# Reading a nanobody interface, one swap at a time

The target is a putative bacterial pterin-4-alpha-carbinolamine dehydratase, and the binder is a 123-residue nanobody. All structures and binding effects here are computed predictions, not experimental findings.

Target sequence: MSNLTVLSDTELKEALSQLSGWSIQSKKLHRKFEFKSFVKAFGFMTSLALVAESMGHHPEWSNVYNRVTIDLTTHDAGGITSKDVEFARKANDLAS

Starting design: DVQLVESGGGLVQPGGSLRLSCAASGFKYIPLAMGWFRQAPGKEREFIGGIRVFSGVTYYAVSVKGRFTISRDNSKNTLYLQMNSLRPEDTAVYYCAARTFFVSDWSEDYRYWGQGTLVTVSS

Residues are numbered sequentially along each chain, without an antibody scheme. All three of the nanobody's binding loops meet the target. CDR1 lies against the target's helical residues Gln18, Arg89 and Asp93, the last forming a salt bridge with binder Lys28. CDR2 gathers around target Glu11, with binder Phe54 also covering target Glu14 and Ala15. CDR3 reaches from the helix bearing target Ser82 to the target's N-terminal loop.

Each variant makes one swap in the parent, the best binder design so far.

## CDR1 and CDR3 against the helices

Binder Ile30 rests against target Gln18, and its backbone hydrogen-bonds to target Gln18 and Arg89. Does swapping isoleucine 30 to proline disrupt association?

Prediction: Yes, association is disrupted. No reliable binding pose emerges. Proline lacks a backbone NH and restricts the loop's shape, either of which could upset those bonds.

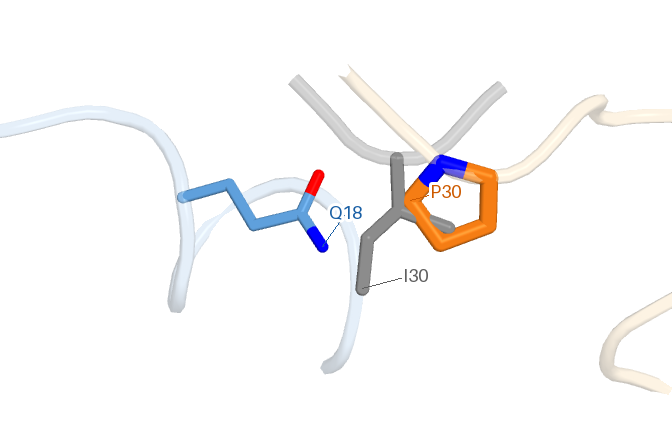
Isoleucine 30 to proline beside target Gln18, with the old side chain gray, the new one orange and target residues blue. Dashes in these pictures mark polar contacts in a single prediction; the text goes by what most predictions agree on, which may be fewer bonds.

Binder Phe102 touches target Leu7, Glu11 and Ser82, and bonds to that serine through its backbone. Gain, loss or no change from phenylalanine 102 to glycine?

Prediction: Loss. The binder has no clear placement. Glycine probably leaves a gap at the interface and makes CDR3 floppier.

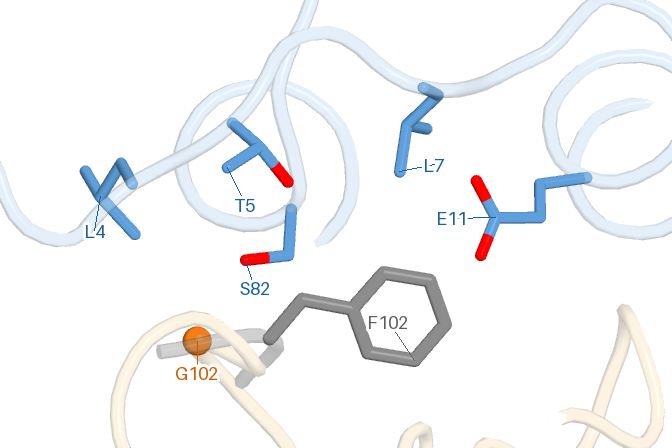
Phenylalanine 102 to glycine, with target Leu7, Glu11 and Ser82.

Next door, binder Phe101 lies against target Met55, Ser82, Lys83 and Glu86. Does the phenylalanine 101 to leucine variant gain or lose affinity?

Prediction: Neither; affinity is about the same, and the parent stays. Leucine keeps only the contacts with target Ser82 and Lys83, suggesting that a smaller hydrophobic group suffices.

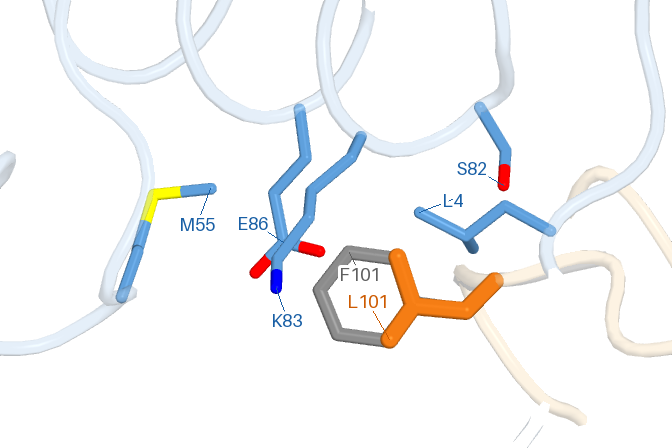
Phenylalanine 101 to leucine, with target Met55, Ser82, Lys83 and Glu86.

## Around the target's Glu11 and N-terminus

In CDR2, Ser55 sits against target Glu11 and hydrogen-bonds to it. Does serine 55 to histidine disrupt association?

Prediction: Yes, association weakens. The complex no longer has a dependable pose, perhaps because the ring is too bulky for a spot where a small hydroxyl fits.

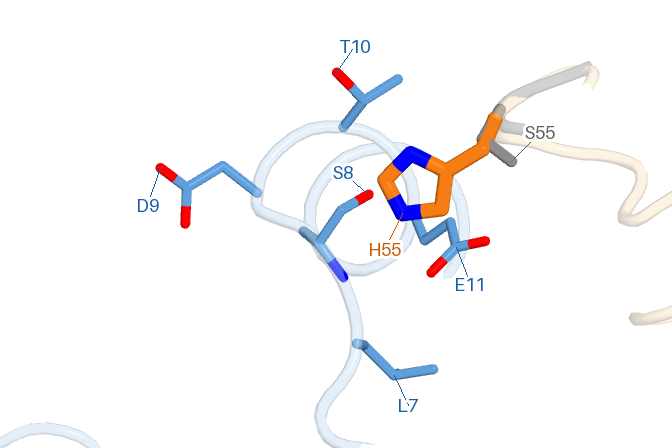
Serine 55 to histidine, overlaid on the parent's pose near target Thr10 and Glu11.

Binder Ser104, in CDR3, pairs backbone to backbone with target Asn3. Gain, loss or no change from serine 104 to glutamine?

Prediction: No real change, so serine stays. Glutamine keeps the hydrogen bond and leans on target Asn3, while binder Glu108 loses its bond to target Ser2. The main chain seems to be what matters at 104.

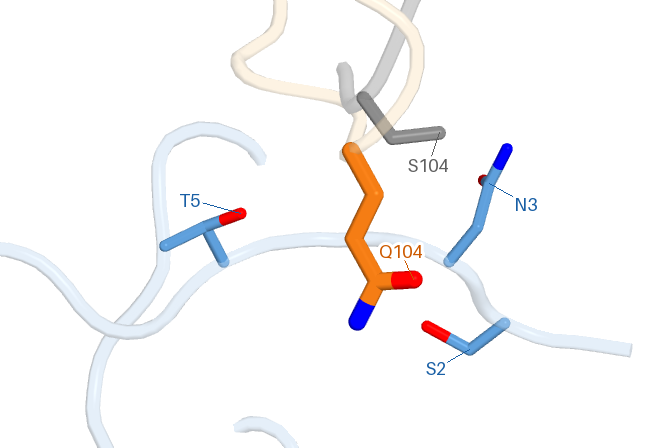
Serine 104 to glutamine, with target Ser2, Asn3 and Thr5.

Back at binder Phe102, the neighbors are target Leu7, Ser82 and the acidic Glu11. Does the phenylalanine 102 to lysine variant gain or lose affinity?

Prediction: It loses affinity, and its placement becomes uncertain. Despite the nearby acid, burying a charge beside target Leu7 probably costs more than it returns.

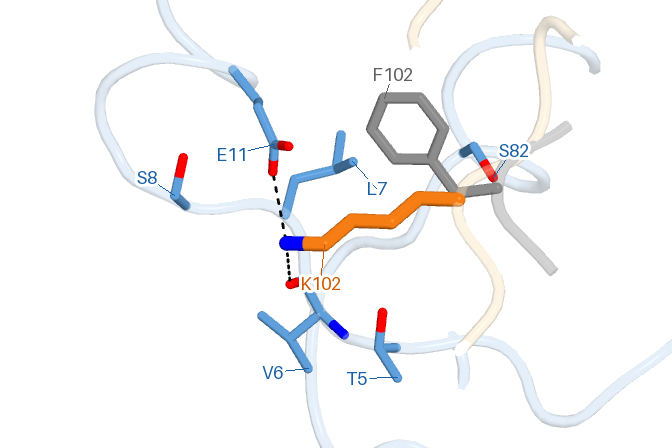
Phenylalanine 102 to lysine, with target Leu7, Glu11 and Ser82.

## CDR1 between target Gln18 and Ser82

Binder Ile30 holds target Gln18 and Arg89 through its backbone, while its side chain simply rests on the glutamine. Does isoleucine 30 to threonine disrupt association?

Prediction: No, association is promoted, and this variant becomes the parent. Threonine keeps the backbone bonds and adds a hydrogen bond to target Gln18. It likely works by combining isoleucine's branched shape with a hydroxyl suited to the glutamine's amide.

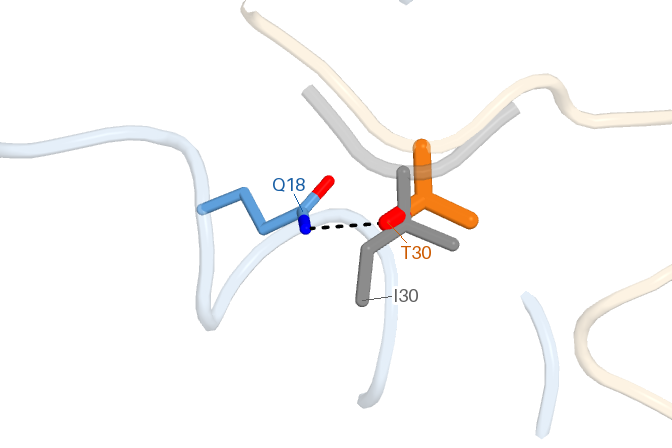
Isoleucine 30 to threonine, with target Gln18.

Binder Leu32 touches target Ser82. Gain, loss or no change from leucine 32 to phenylalanine?

Prediction: Essentially no change, and leucine stays. The ring reaches target Leu7, Ala15 and Val85 as well as Ser82. The contacts do not explain why this broader footprint earns nothing.

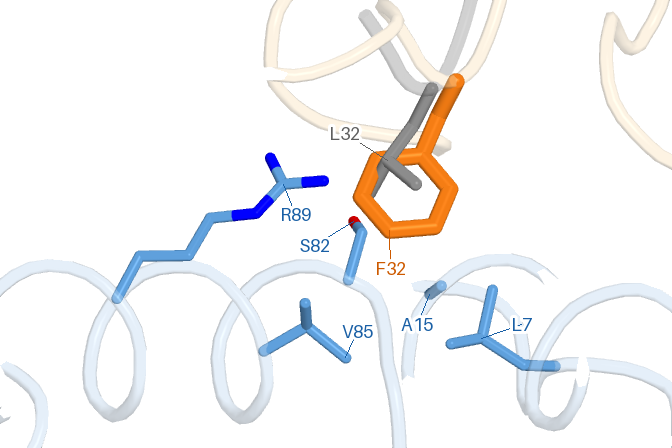
Leucine 32 to phenylalanine, with target Leu7, Ala15, Ser82 and Val85.

The parent's new Thr30 bonds to target Gln18 through its side chain, and to target Gln18 and Arg89 through its backbone. Does the threonine 30 to serine variant gain or lose affinity?

Prediction: It loses a great deal, and no convincing pose remains. Serine keeps the hydroxyl but drops the methyl. Since isoleucine also works here, branching at the beta carbon, right beside the backbone, may be what steadies the loop.

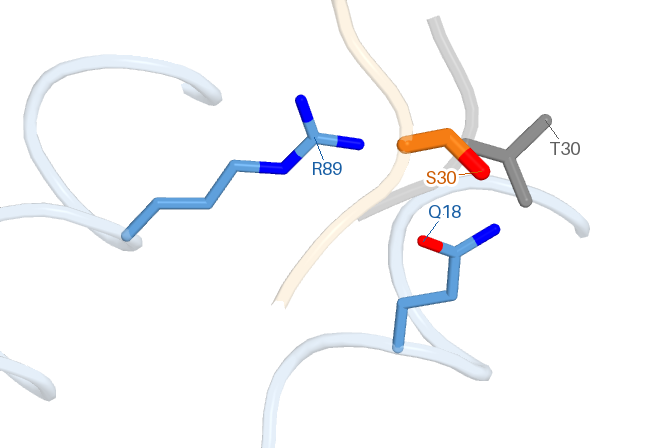
Threonine 30 to serine, with target Gln18 and Arg89.

## Along CDR3

In this parent, Phe101 contacts target Met55, Lys83 and Glu86. Does phenylalanine 101 to aspartate disrupt association?

Prediction: Yes, severely. The binder finds no settled position. Unlike leucine, aspartate gives up the hydrophobic surface, and its charge may repel target Glu86.

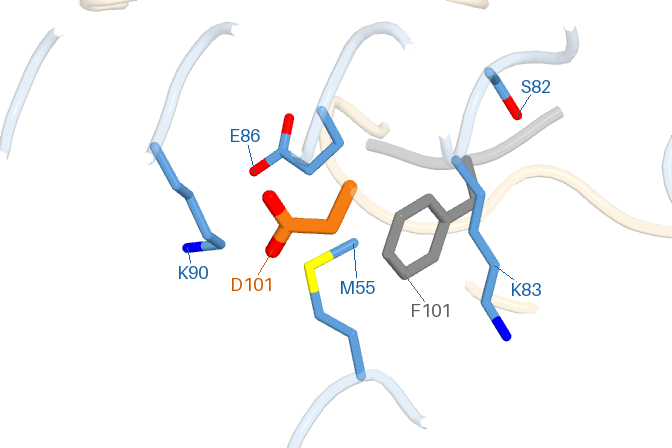
Phenylalanine 101 to aspartate, overlaid on the parent's pose near target Met55, Lys83 and Glu86.

Binder Ser104 now bonds to the backbone of target Asn3 through both its main chain and its hydroxyl. Gain, loss or no change from serine 104 to lysine?

Prediction: No appreciable change, so the swap is dropped. Lysine preserves the main-chain pairing, bonds to the backbone of target Ser2 and touches target Asn3 and Leu4. As with glutamine, the side chain appears secondary.

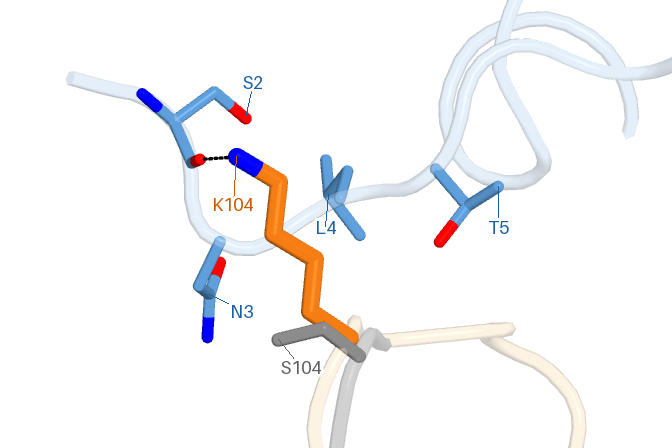
Serine 104 to lysine, with target Ser2, Asn3 and Leu4.

## CDR1 at target Arg89 and Asp93

Binder Tyr29 lies against target Arg89 and hydrogen-bonds to target Asp93. Does the tyrosine 29 to serine variant gain or lose affinity?

Prediction: It loses affinity sharply, with no trustworthy pose. Serine has a hydroxyl too, but is probably too short to reach the aspartate or cover the arginine.

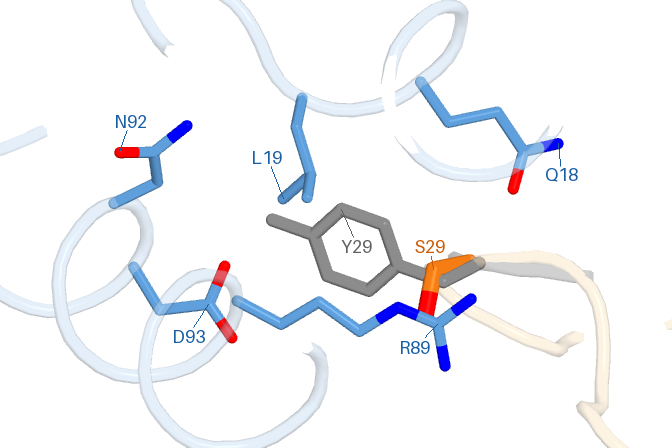
Tyrosine 29 to serine, overlaid on the parent's pose near target Arg89 and Asp93.

The parent therefore still has Tyr29 against target Arg89 and Asp93. Does tyrosine 29 to alanine disrupt association?

Prediction: Yes, association is badly disrupted. Placement is again uncertain, most likely because a lone methyl replaces neither the ring's flat surface nor its hydrogen bond.

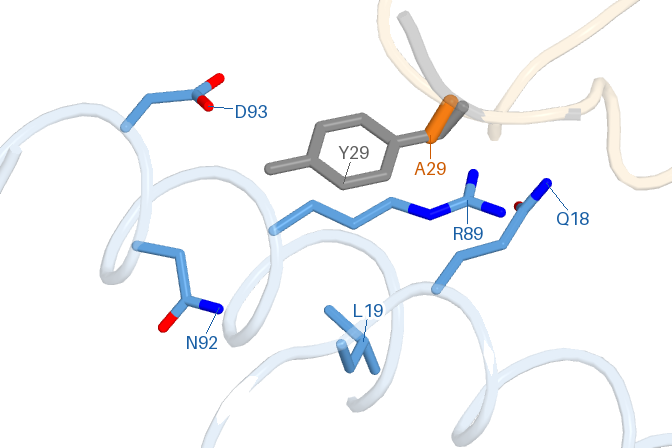
Tyrosine 29 to alanine, overlaid on the parent's pose near target Arg89 and Asp93.

## CDR2 and CDR3 by the N-terminal loop

Binder Glu108, in CDR3, has no lasting target contact in this parent. Gain, loss or no change from glutamate 108 to glutamine?

Prediction: No change to speak of, and glutamate stays. Glutamine finds no steady partner either, so the charge here seems unimportant.

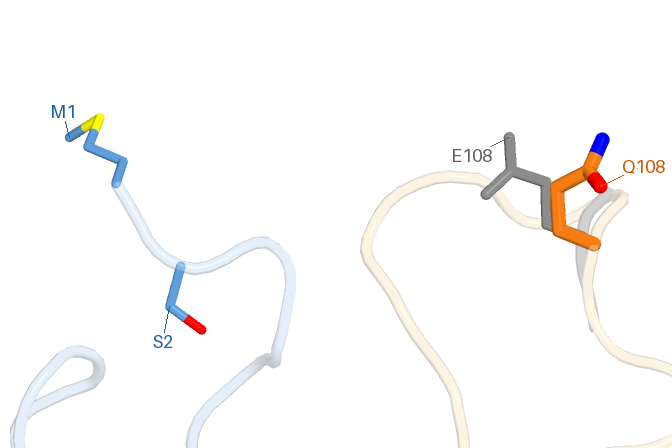
Glutamate 108 to glutamine, with target Met1 and Ser2.

In CDR2, Arg52 only grazes target Thr5 and Glu11. Does the arginine 52 to tyrosine variant gain or lose affinity?

Prediction: It loses heavily and lacks a well-defined pose. Such light contacts do not explain so large a drop. However, the arginine forms a salt bridge with target Glu11 in the starting design, so its charge may still matter.

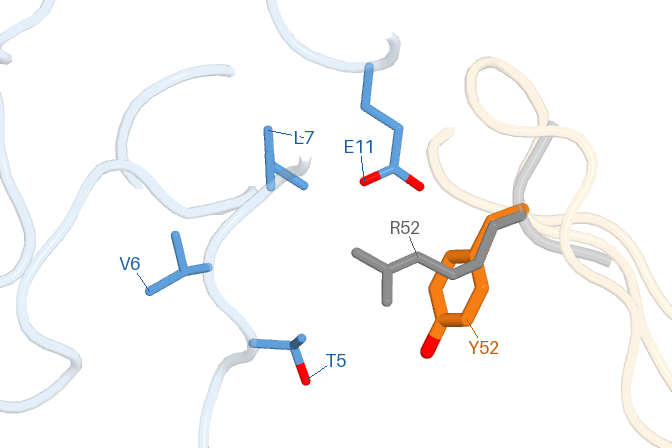
Arginine 52 to tyrosine, overlaid on the parent's pose near target Thr5 and Glu11.

With binder Arg52 still brushing target Thr5 and Glu11, does arginine 52 to leucine disrupt association?

Prediction: Yes, strongly, and no reliable pose appears. An aromatic and an aliphatic replacement both fail, which points to a need for a long, positive side chain near the target's glutamate.

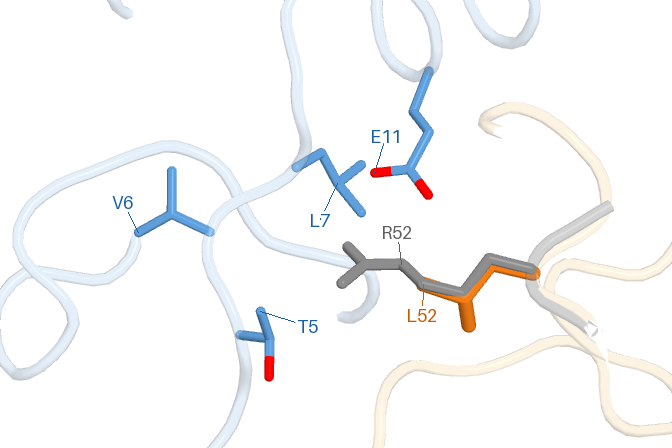
Arginine 52 to leucine, overlaid on the parent's pose near target Thr5 and Glu11.

Binder Asp109, in CDR3, makes no persistent contact with the target. Gain, loss or no change from aspartate 109 to tyrosine?

Prediction: Gain. Tyr109 joins Thr30 in the new parent, though it has no steady target contact either. Elsewhere, binder Tyr29 now presses on target Asp93, binder Leu32 meets target Arg89, and binder Thr100 hydrogen-bonds to target Glu86, while binder Phe101 leaves target Met55. The benefit may be indirect, through loop shape or the removal of a negative charge.

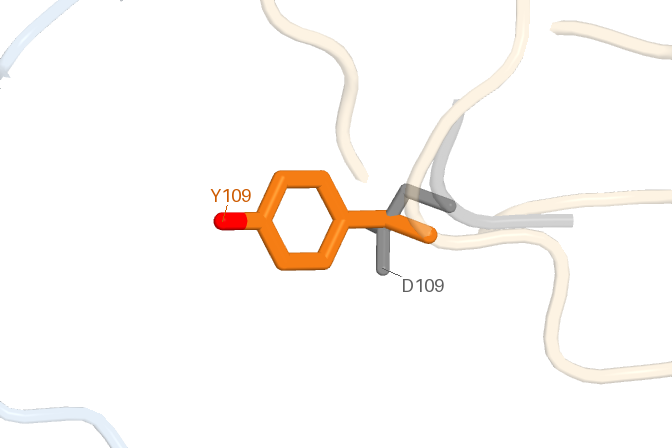
Aspartate 109 to tyrosine, with no target residue close enough to draw.

## From target Ser82 to Asp93

Binder Phe102 now rests on target Leu7 and Ser82, with its backbone bonded to the serine. Does the phenylalanine 102 to valine variant gain or lose affinity?

Prediction: It gains affinity and becomes the parent. Valine gives up target Leu7, keeps its hold on target Ser82 and pairs backbone to backbone with target Thr5. Binder Phe101 regains target Met55, and binder Val103 meets target Leu4. Meanwhile, packing is lost between binder Tyr29 and target Asp93, and between binder Leu32 and target Val85 and Arg89.

Valine favors an extended backbone, which may help CDR3 lie along the target's N-terminal loop. Unlike glycine or lysine, it also supplies uncharged, hydrophobic bulk.

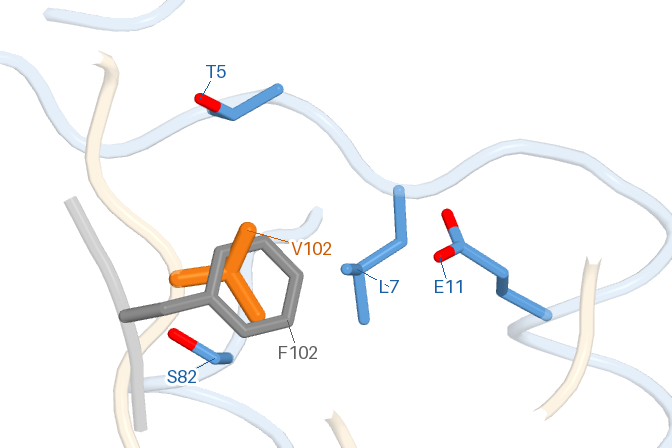
Phenylalanine 102 to valine, with target Thr5, Leu7, Glu11 and Ser82.

Binder Tyr29 still covers target Arg89 and bonds to target Asp93. Does tyrosine 29 to leucine disrupt association?

Prediction: Yes, drastically, leaving no clear pose. Together with serine and alanine, this suggests that neither a hydroxyl nor a nonpolar side chain alone can stand in for tyrosine.

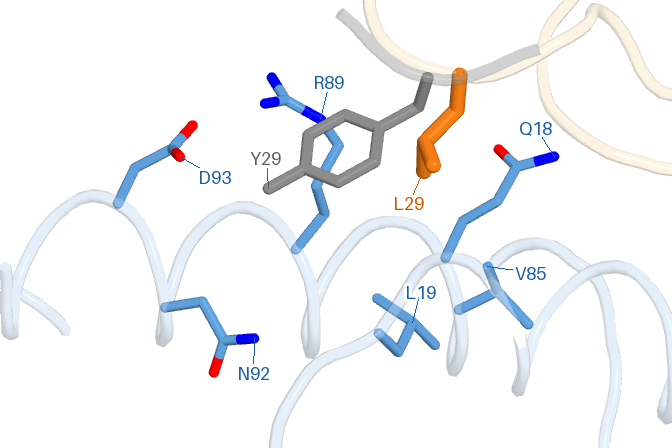
Tyrosine 29 to leucine, with target Gln18, Arg89 and Asp93.

## The whole interface

The best design carries isoleucine 30 to threonine, aspartate 109 to tyrosine and phenylalanine 102 to valine. It is predicted to bind far better than the start, and its interface is modelled with confidence. In this complex, binder Phe101, Val103 and Tyr109 all touch target Met1.

Final design: DVQLVESGGGLVQPGGSLRLSCAASGFKYTPLAMGWFRQAPGKEREFIGGIRVFSGVTYYAVSVKGRFTISRDNSKNTLYLQMNSLRPEDTAVYYCAARTFVVSDWSEYYRYWGQGTLVTVSS

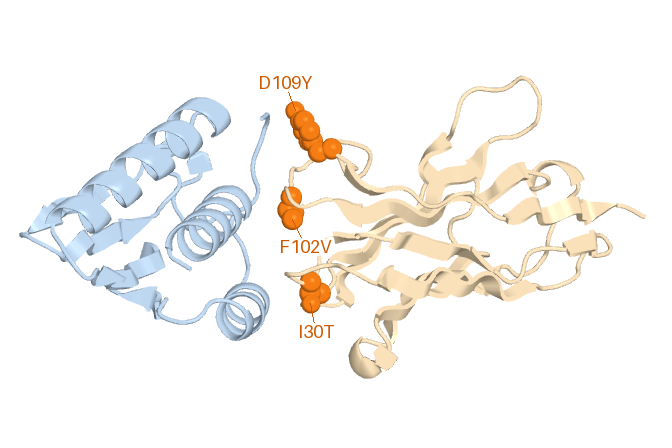
The final complex, with the target pale blue, the binder pale orange and the side chains that differ from the start as orange spheres.

## What this target wants

In CDR1, the predictions favor tyrosine at 29, facing target Arg89 and Asp93, and a beta-branched residue at 30, preferably threonine for its bond to target Gln18. In CDR2, they favor arginine at 52 and a small serine at 55, both beside target Glu11. Binder Lys28 and Phe54 also make contacts, but no variant tests them.

In CDR3, they favor a hydrophobic residue at 101, compact valine at 102 and tyrosine at 109, along with backbone pairing to target Asn3 and Thr5. Binder positions 32, 104 and 108 tolerate the swaps tried, but extra contacts at 32 and 104 bring no predicted gain.

The swaps predicted to cost binding are the ones to avoid: serine, alanine or leucine at 29, proline or serine at 30, uncharged tyrosine or leucine at 52, histidine at 55, aspartate at 101, and glycine or lysine at 102.